Changing a minibinder against a glycosyltransferase

Target glycosyltransferase sequence: MTHTIGIVAHTKRAEQAHRLMETVGAAYMSIDNGTLGCETNHRKVWQHLTRHNTNWLVVLEDDAIPCNNFRDQLDAALAVAPTPVVSLYLGRERPREYQQRIAKAADTTAHWLTCRRLLHAVGIAIHADLVPHMLNQLPNGKPIDEAISAWARHQGHTIAYTWPSLIDHADTPSLTGRRGPAPGRVAWRHGDRDQWTSDTHPL

Starting minibinder sequence, 82 residues: MKKEAEIIEVKVEASLSPDGKKLKIIIRVKIKSKDGEKEFPTKVLKFPFKGLTKEDLEEIALNSAKRQAGRALEEFEKESKQ

In silico complex, binder last:
């Protein structure tokens, strides 16, 4: 396998997280009861994954919904990834300023949508050779996707989004009391492809 | 890890492309076993970069070398099992 998967989980979703771990064949899971907090739990998983020698390290949140044949899809997509920082999810609703840009790009034949920002933490893949460097330079005091986004921008790496998303987001009530409608925070497109290319379309 | 194989050399060379916009990192790994020495192929980073300091380049190159050495040992064990 060309990738290693880790899962960030909360105790309130432990059963769901264990099912996800089995489904995707994750090598590691860190279950937090809130003591670590979301950012620290993500950093812990990224750090643990660095012991693996695969080309890509991948972190999923416990409410990720993988596509069919996810491991094979992920191998095929990452083999042609146009950047070393990949998001497996591109969502509706948030952030609002990107929704029109995604809608305008939706008819593209490209297999990757690109932009300068990492918008979500549901499913992130990073080329393993860069992860220790990233971890040494991540800014503190930010949500993990914003921290990774800042690091990537400083290093000159564009974020590539699989199109369609290989990971969806569970449309269930939030355990953390988030604002706005919980229904509708799902992928623009969730699915798979027979083949993956490196073709990109900028957002 | 079994004592039948060990890494005896890791060579890392880092250079910039002629236009200064792409990093080339070449990694060669040699493993010694009772059957002799085997060299594992060169790894090259394919992504463009900017804003990397010399220290950043060295850190990335050393991490890449560590990872390539790990892959070489894993590949050797896989071939030995047949």
């Amino acid at each position: 396998m060309t990738h290693t998967i880790g899962i960030v989980a909360h105790t309130k979703r432990a059963e769901q997280a264990h099912r996800l771990m089995e489904t995707v064949g994750a090598a590691y899971m860190s279950i937090d009861n809130g003591t670590l907090g979301c950012e620290t739990n993500h950093r812990k998983v990224w750090q643990h994954l660095t012991r693996h020698n695969t080309n890509w390290l991948v972190v999923l949140e416990d409410d990720a919904i993988p596509c069919n044949n996810f491991r094979d899809q992920l191998d095929a997509a990452l083999a042609v990834a146009p950047t070393p920082v990949v998001s497996l999810y591109l969502g509706r609703e948030r952030p609002r300023e990107y929704q029109q840009r995604i809608a305008k790009a939706a008819d593209t034949t490209a297999h990757w949508l690109t932009c300068r920002r990492l918008l979500h933490a549901v499913g992130i893949a990073i080329h393993a050779d860069l992860v220790p460097h990233m971890l040494n330079q991540l800014p503190n005091g930010k949500p993990i996707d914003e921290a990774i986004s800042a690091w990537a921008r400083h290093q000159g790496h564009t974020i590539a989004y699989t199109w369609p998303s290989l990971i969806d987001h569970a449309d269930t009530p939030s355990l953390t009391g988030r604002r706005g409608p919980a229904p509708g925070r799902v992928a623009w497109r969730h699915g798979d492809r027979d083949q993956w290319t490196s073709d990109t379309h900028p957002l | 890890m079994k004592k039948e194989a060990e890494i005896i050399e890791v060579k890392v060379e880092a250079s910039l492309s002629p236009d200064g916009k792409k990093l080339k990192i070449i990694i060669r790994v040699k493993i010694k076993s009772k059957d002799g020495e085997k060299e594992f192929p060169t790894k090259v980073l394919k992504f463009p970069f900017k804003g990397l300091t010399k220290e950043d380049l060295e850190e990335i190159a050393l991490n890449s070398a560590k990872r390539q050495a790990g892959r070489a040992l894993e590949e050797f064990e896989k071939e030995s099992k047949q």

The site centres on a helical stretch of the target carrying D129, L130, P132, H133 and N136, with H127 on a nearby strand. It also takes in the target's N53 to N55 loop and its H154 to H157 segment. The binder meets this surface with its helix, its fourth strand and the loop between them.

All structures and outcomes here are model predictions, and none comes from an experiment. Each design makes changes to the parent, meaning the best binder so far.

Design 1. What happens with K to Q at position 50 and G to A at position 51, both in the loop, plus E to M at position 74 in the helix?

Result: The changes are predicted to be very harmful, and the parent stays. In the parent, binder K50 makes a backbone hydrogen bond with target Q155, binder G51 grazes target H154, and binder E74 hydrogen-bonds to target N53. The variant cannot be placed reliably on the target, so the cause remains open.

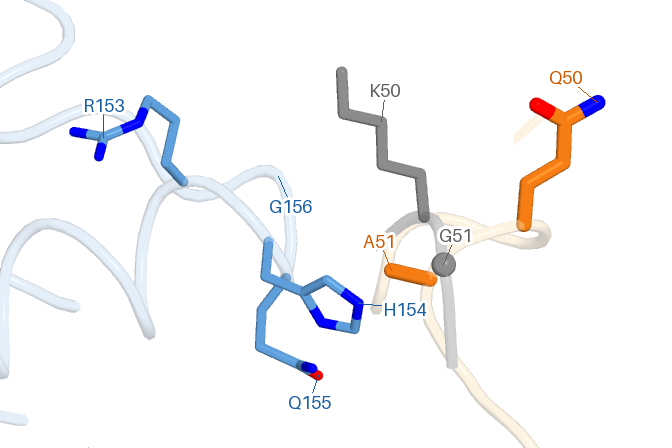
K to Q at position 50 and G to A at position 51, with old side chains gray, new ones orange and target R153 to G156 blue. Throughout, dashed lines are the polar contacts of just the one model drawn; the text follows the consensus of the predictions, so the two can differ.

Design 2. How does the binder fare with G to N at loop position 51, N to A at helix position 63 and R to Q at helix position 71?

Result: The modelled interface improves, and this becomes the parent. Binder N51 rests against target H154 and hydrogen-bonds to its backbone, where glycine hardly reached. Binder A63 gives up a hydrogen bond to the backbone of target D129 but stays against target P132, while binder Q71 keeps the arginine's bonds to target N53 and N55. Elsewhere, binder K43 loses its salt bridge to target D129. The new loop contact plausibly helps, though no change is tested alone.

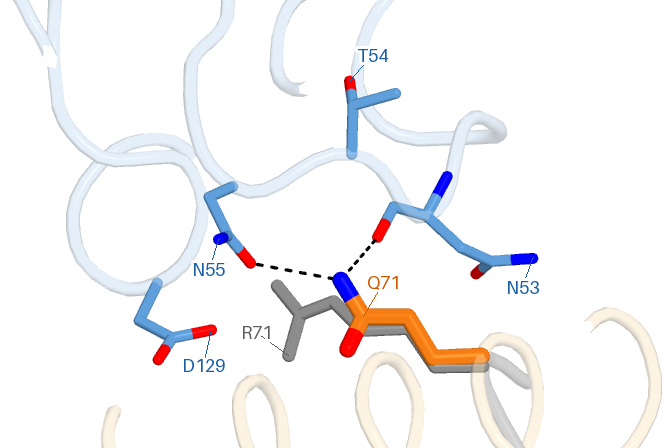
R to Q at position 71, beside target N53, T54, N55 and D129.

Design 3. What follows from F to R at position 47 in the fourth strand, K to L at position 50 and I to S at helix position 60?

Result: The predicted effect is strongly negative, so the parent is kept. Binder F47 had lain against target H127, D129 and L130, binder I60 against target H133, and binder K50 along target H154 to G156. No dependable pose emerges for the variant. Making positions 47 and 60 polar may remove nonpolar cover from the middle of the site.

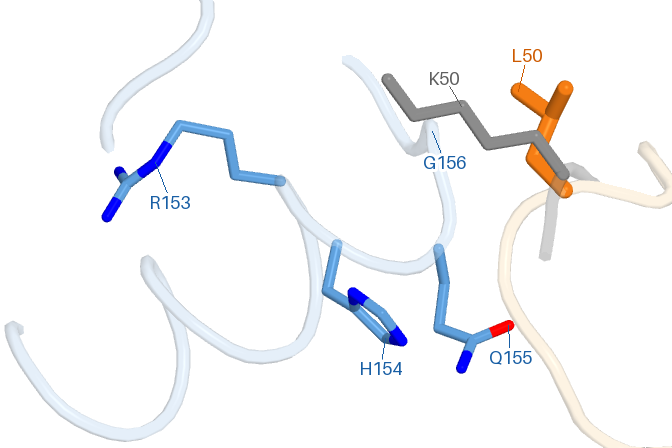
K to L at position 50, laid onto the parent's pose near target R153 to G156.

Design 4. What about F to Y at position 47, I to Q at position 60 and Q to I at position 71?

Result: This set is predicted to weaken binding greatly and is dropped. With no trustworthy pose, the reasons are inferences. Tyrosine adds a hydroxyl to the ring that met target L130, glutamine puts a polar group where isoleucine met target H133, and the side chain of binder I71 cannot hydrogen-bond to target N53 or N55.

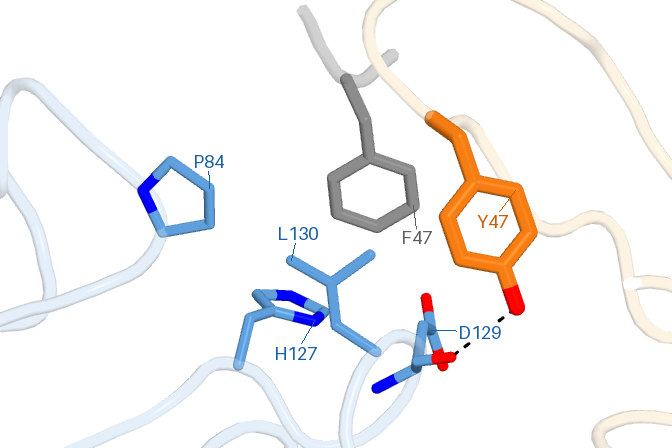
F to Y at position 47, with target P84, H127, D129 and L130.

Design 5. What is the effect of I to V at position 60 and K to Q at position 66, both in the helix?

Result: The modelled interaction gets weaker, and the parent stands. Binder V60 still meets target H133 and also touches L130, while position 66 only brushes target N53 before and after. However, binder F47 loses contact with target D129 and L130, and binder F49 with target Q155. The shorter valine may shift the neighbouring packing.

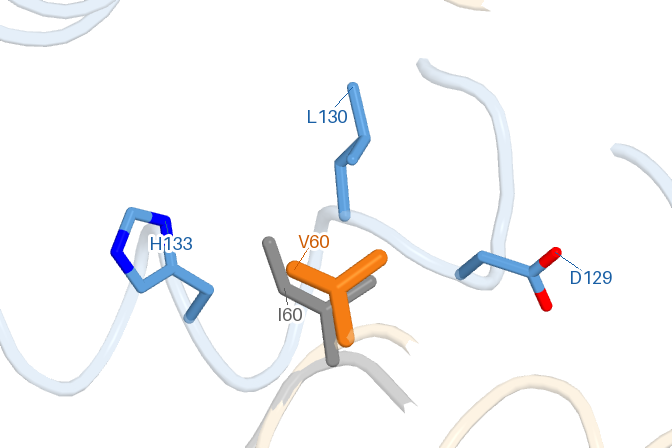
I to V at position 60, beside target D129, L130 and H133.

Design 6. How do R to L at position 67 and Q to K at position 71, a helical turn apart, play out?

Result: The modelled interface deteriorates sharply, and neither change is kept. In the parent, both residues hydrogen-bond to target N53 and N55, and binder R67 forms a salt bridge with target D129. The variant's placement is uncertain, but a leucine side chain can make neither kind of bond, which is a likely cost.

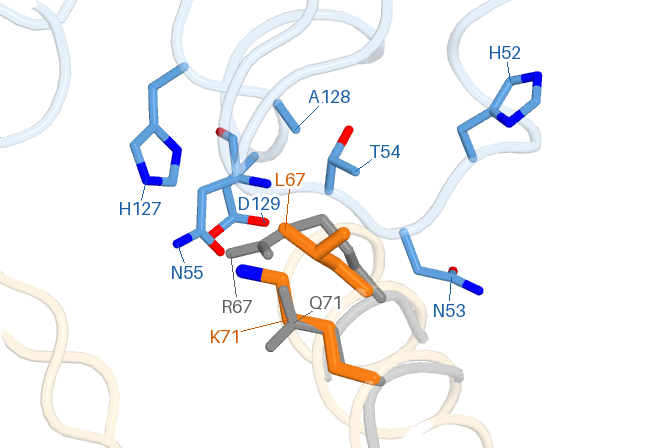
R to L at position 67 and Q to K at position 71, laid onto the parent's pose near target N53, N55 and D129.

Design 7. What if the helix takes S to H at position 64, K to L at position 66 and E to H at position 74?

Result: Predicted binding is much weaker, and the parent remains. Binder S64 had hydrogen-bonded to target D129, and binder E74 to target N53, which binder K66 only skimmed. The model finds no convincing arrangement for the variant. Histidine may be too bulky for the serine's place, although the other changes could contribute.

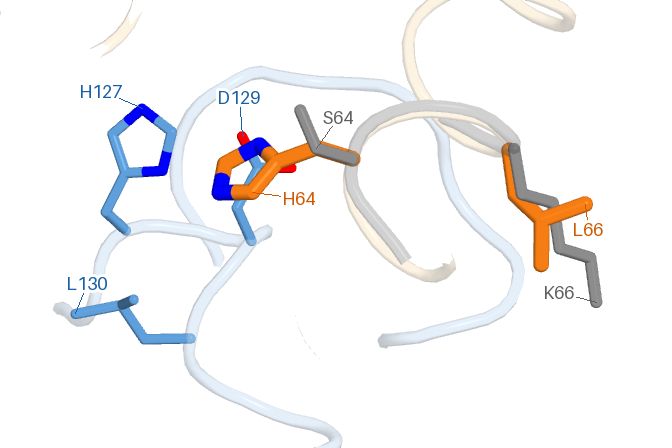
S to H at position 64 and K to L at position 66, laid onto the parent's pose near target H127, D129 and L130.

Design 8. What comes of L to I at position 23 in the second strand, with K to P at position 54 and Q to V at position 68 in the helix?

Result: The combination is predicted to be helpful and becomes the parent. None of these positions holds a steady target contact before or after. Elsewhere, binder A63 and R67 settle against target D129, and R67 also against target T54, while binder P48 and F49 lose some contacts. The benefit may be indirect, perhaps through proline stiffening the start of the helix.

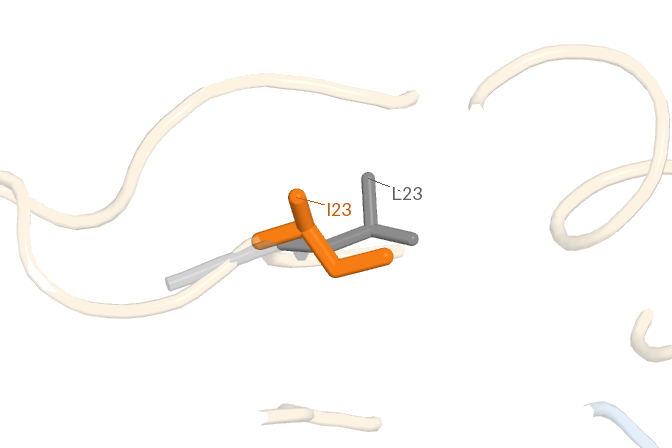
L to I at position 23, with no target residue near enough to draw.

Design 9. How does the binder respond to I to R at position 25 in the second strand, K to R at position 46 in the fourth and E to L at position 79 in the helix?

Result: A large negative effect is predicted, and the changes are discarded. These positions also lack steady target contacts in either form, yet binder F47, P48 and S64 lose their packing against target L130, P84 and D129, respectively. One possibility is that a charge replacing nonpolar I25 disturbs the binder's fold.

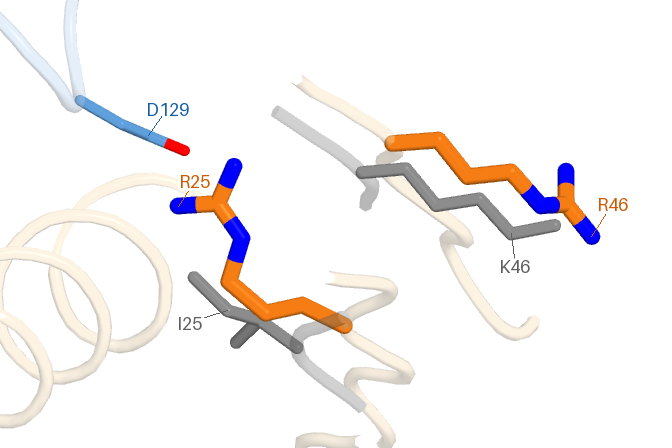
I to R at position 25 and K to R at position 46, with target D129.

Design 10. What happens with N to E at position 51, D to I at helix position 56 and R to T at position 67?

Result: The modelled interaction gets far weaker, leaving the parent in place. Binder N51 had hydrogen-bonded to target H154, binder D56 had leaned on target H133, and binder R67 had linked target N55 and D129. The variant has no reliable pose. As in design 6, losing the long, positive arginine is a reasonable suspect, but it is not isolated.

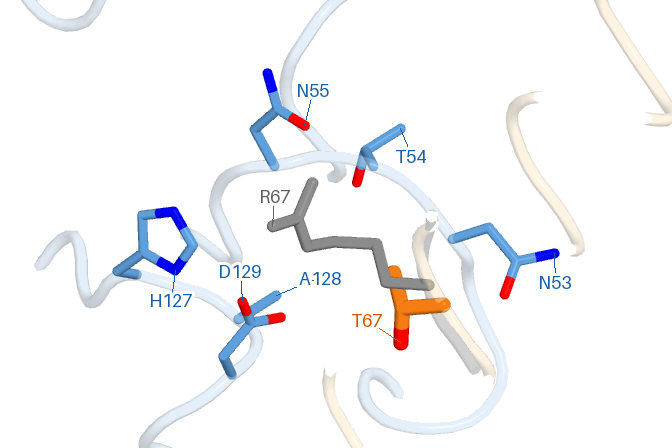
R to T at position 67, laid onto the parent's pose near target N53, N55 and D129.

Design 11. What do F to M at position 47, L to I at loop position 52 and A to L at position 63 bring?

Result: They are predicted to weaken binding and are not carried forward. Binder M47 keeps target L130 but lacks the ring's contacts with target H127 and D129. Binder I52 scarcely reaches target Q155, on which leucine rested, and binder L63 meets target P132 where alanine met D129. A flexible methionine probably covers this patch less well than a flat ring.

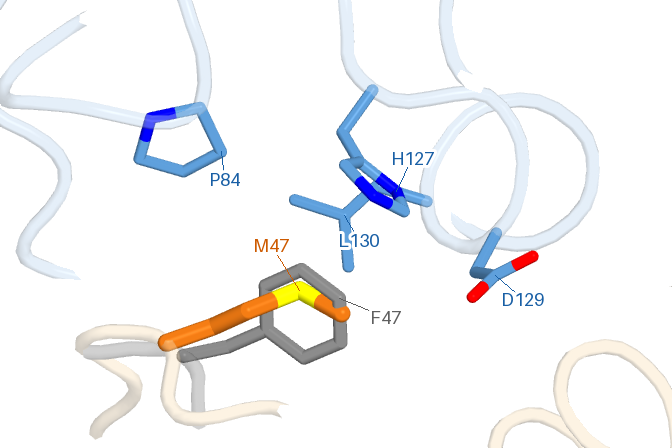
F to M at position 47, with target P84, H127, D129 and L130.

Design 12. What about K to E at position 32 in the second strand, K to R at position 46 and E to S at helix position 55?

Result: The changes are predicted to be harmless but bring no gain, so the parent stays. None of these residues, old or new, steadily touches the target. Since binder R46 is tolerated here, the loss in design 9 more likely comes from position 25 or 79.

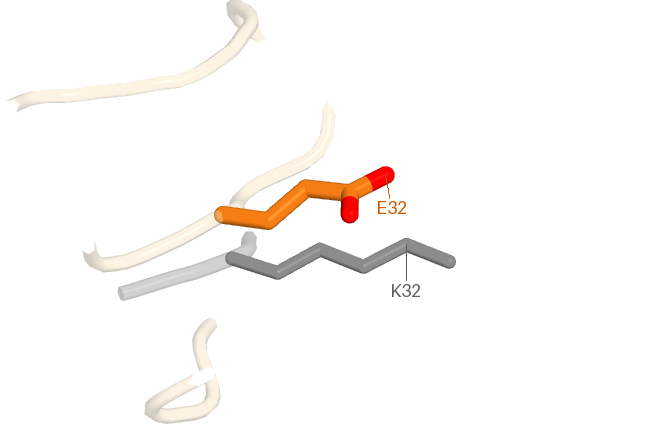
K to E at position 32, with no target residue close enough to show.

Design 13. What follows from K to E at position 3, in a loop near the chain's start, and E to M at helix position 59?

Result: The pair is predicted to strengthen binding, and this is the new parent. Binder E59 touched target H133 and hydrogen-bonded to N136. Methionine gives up that bond and lies across target P132, H133 and N136, suggesting that this surface suits a long nonpolar side chain. Binder A63 gains contact with target P132, while binder E74 loses its bond to target N53. Position 3 has no steady target contact, though its share cannot be separated.

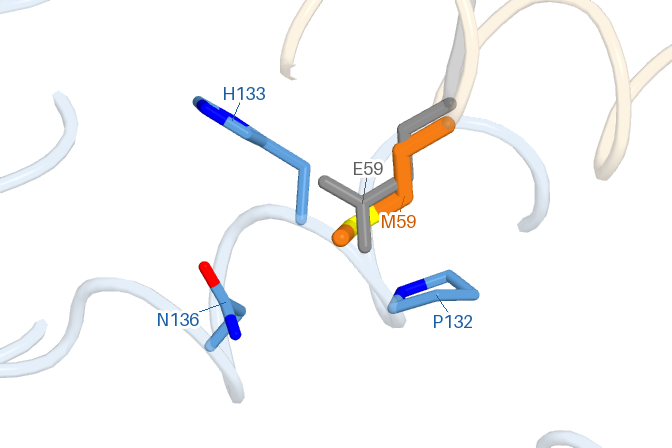
E to M at position 59, beside target P132, H133 and N136.

Design 14. How does the binder fare with L to I at position 45 in the fourth strand, K to L at position 50 and L to I at position 52?

Result: The modelled interaction is about unchanged, and the parent is retained. Position 45 grazes target D129 either way. Binder L50 removes a positive charge near target R116, lies against target Q155 and G156, and makes a backbone hydrogen bond with Q155. Binder I52 largely lets go of that residue, and binder N51 loses a bond to target H154, so gains and losses may cancel. This tolerance points toward positions 47 and 60 in design 3, and 47 and 63 in design 11.

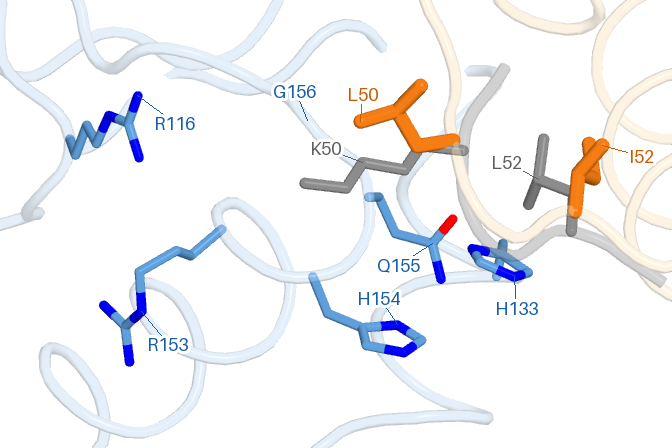
K to L at position 50 and L to I at position 52, with target R116, H154, Q155 and G156.

Design 15. What is the effect of E to K at position 77, late in the helix, and K to A at position 81 in the tail?

Result: The predicted effect is neutral, and the parent stays. Neither position engages the target steadily before or after. Binder P48 gains contact with target P84, without evident benefit.

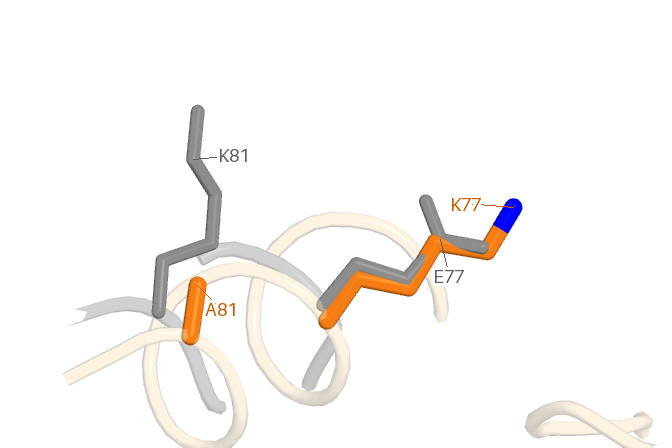
E to K at position 77 and K to A at position 81, with no target residue in drawing range.

The best overall is design 13, predicted to bind far better than the start. It carries N51, A63 and Q71 from design 2, I23, P54 and V68 from design 8, and its own E3 and M59.

Final sequence: MKEEAEIIEVKVEASLSPDGKKIKIIIRVKIKSKDGEKEFPTKVLKFPFKNLTPEDLEMIALASAKRVAGQALEEFEKESKQ

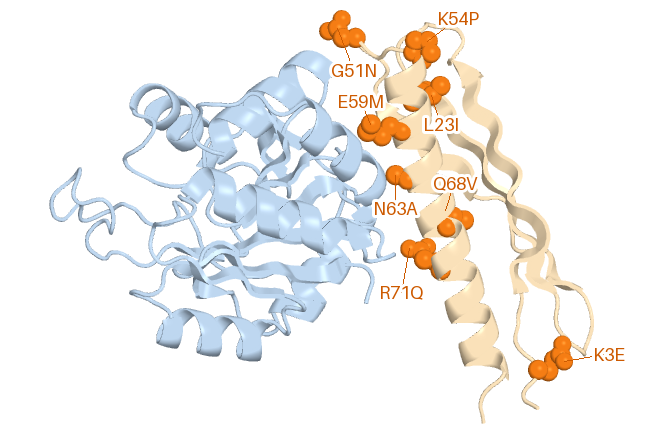
The final complex, with the target pale blue, the binder pale orange and side chains that differ from the start as orange spheres.

Against this target, the predictions favor nonpolar cover over the middle of the site. That means phenylalanine at binder position 47 against target H127, D129 and L130, isoleucine at 60 against target L130 and H133, methionine at 59 across target P132, H133 and N136, and a small alanine at 63. They also favor polar partners around this patch: binder S64 and R67 for target D129, binder R67 and Q71 for the target loop at N53 and N55, binder D56 for target H133, and binder N51 for target H154.

The predictions disfavor replacing binder F47 or R67, shortening I60 or making it polar, adding bulk at 64, and possibly putting a charge at 25. Binder positions 45, 50 and 52 appear more forgiving, as do several away from the interface. Because every design combines changes, each of these preferences is an inference.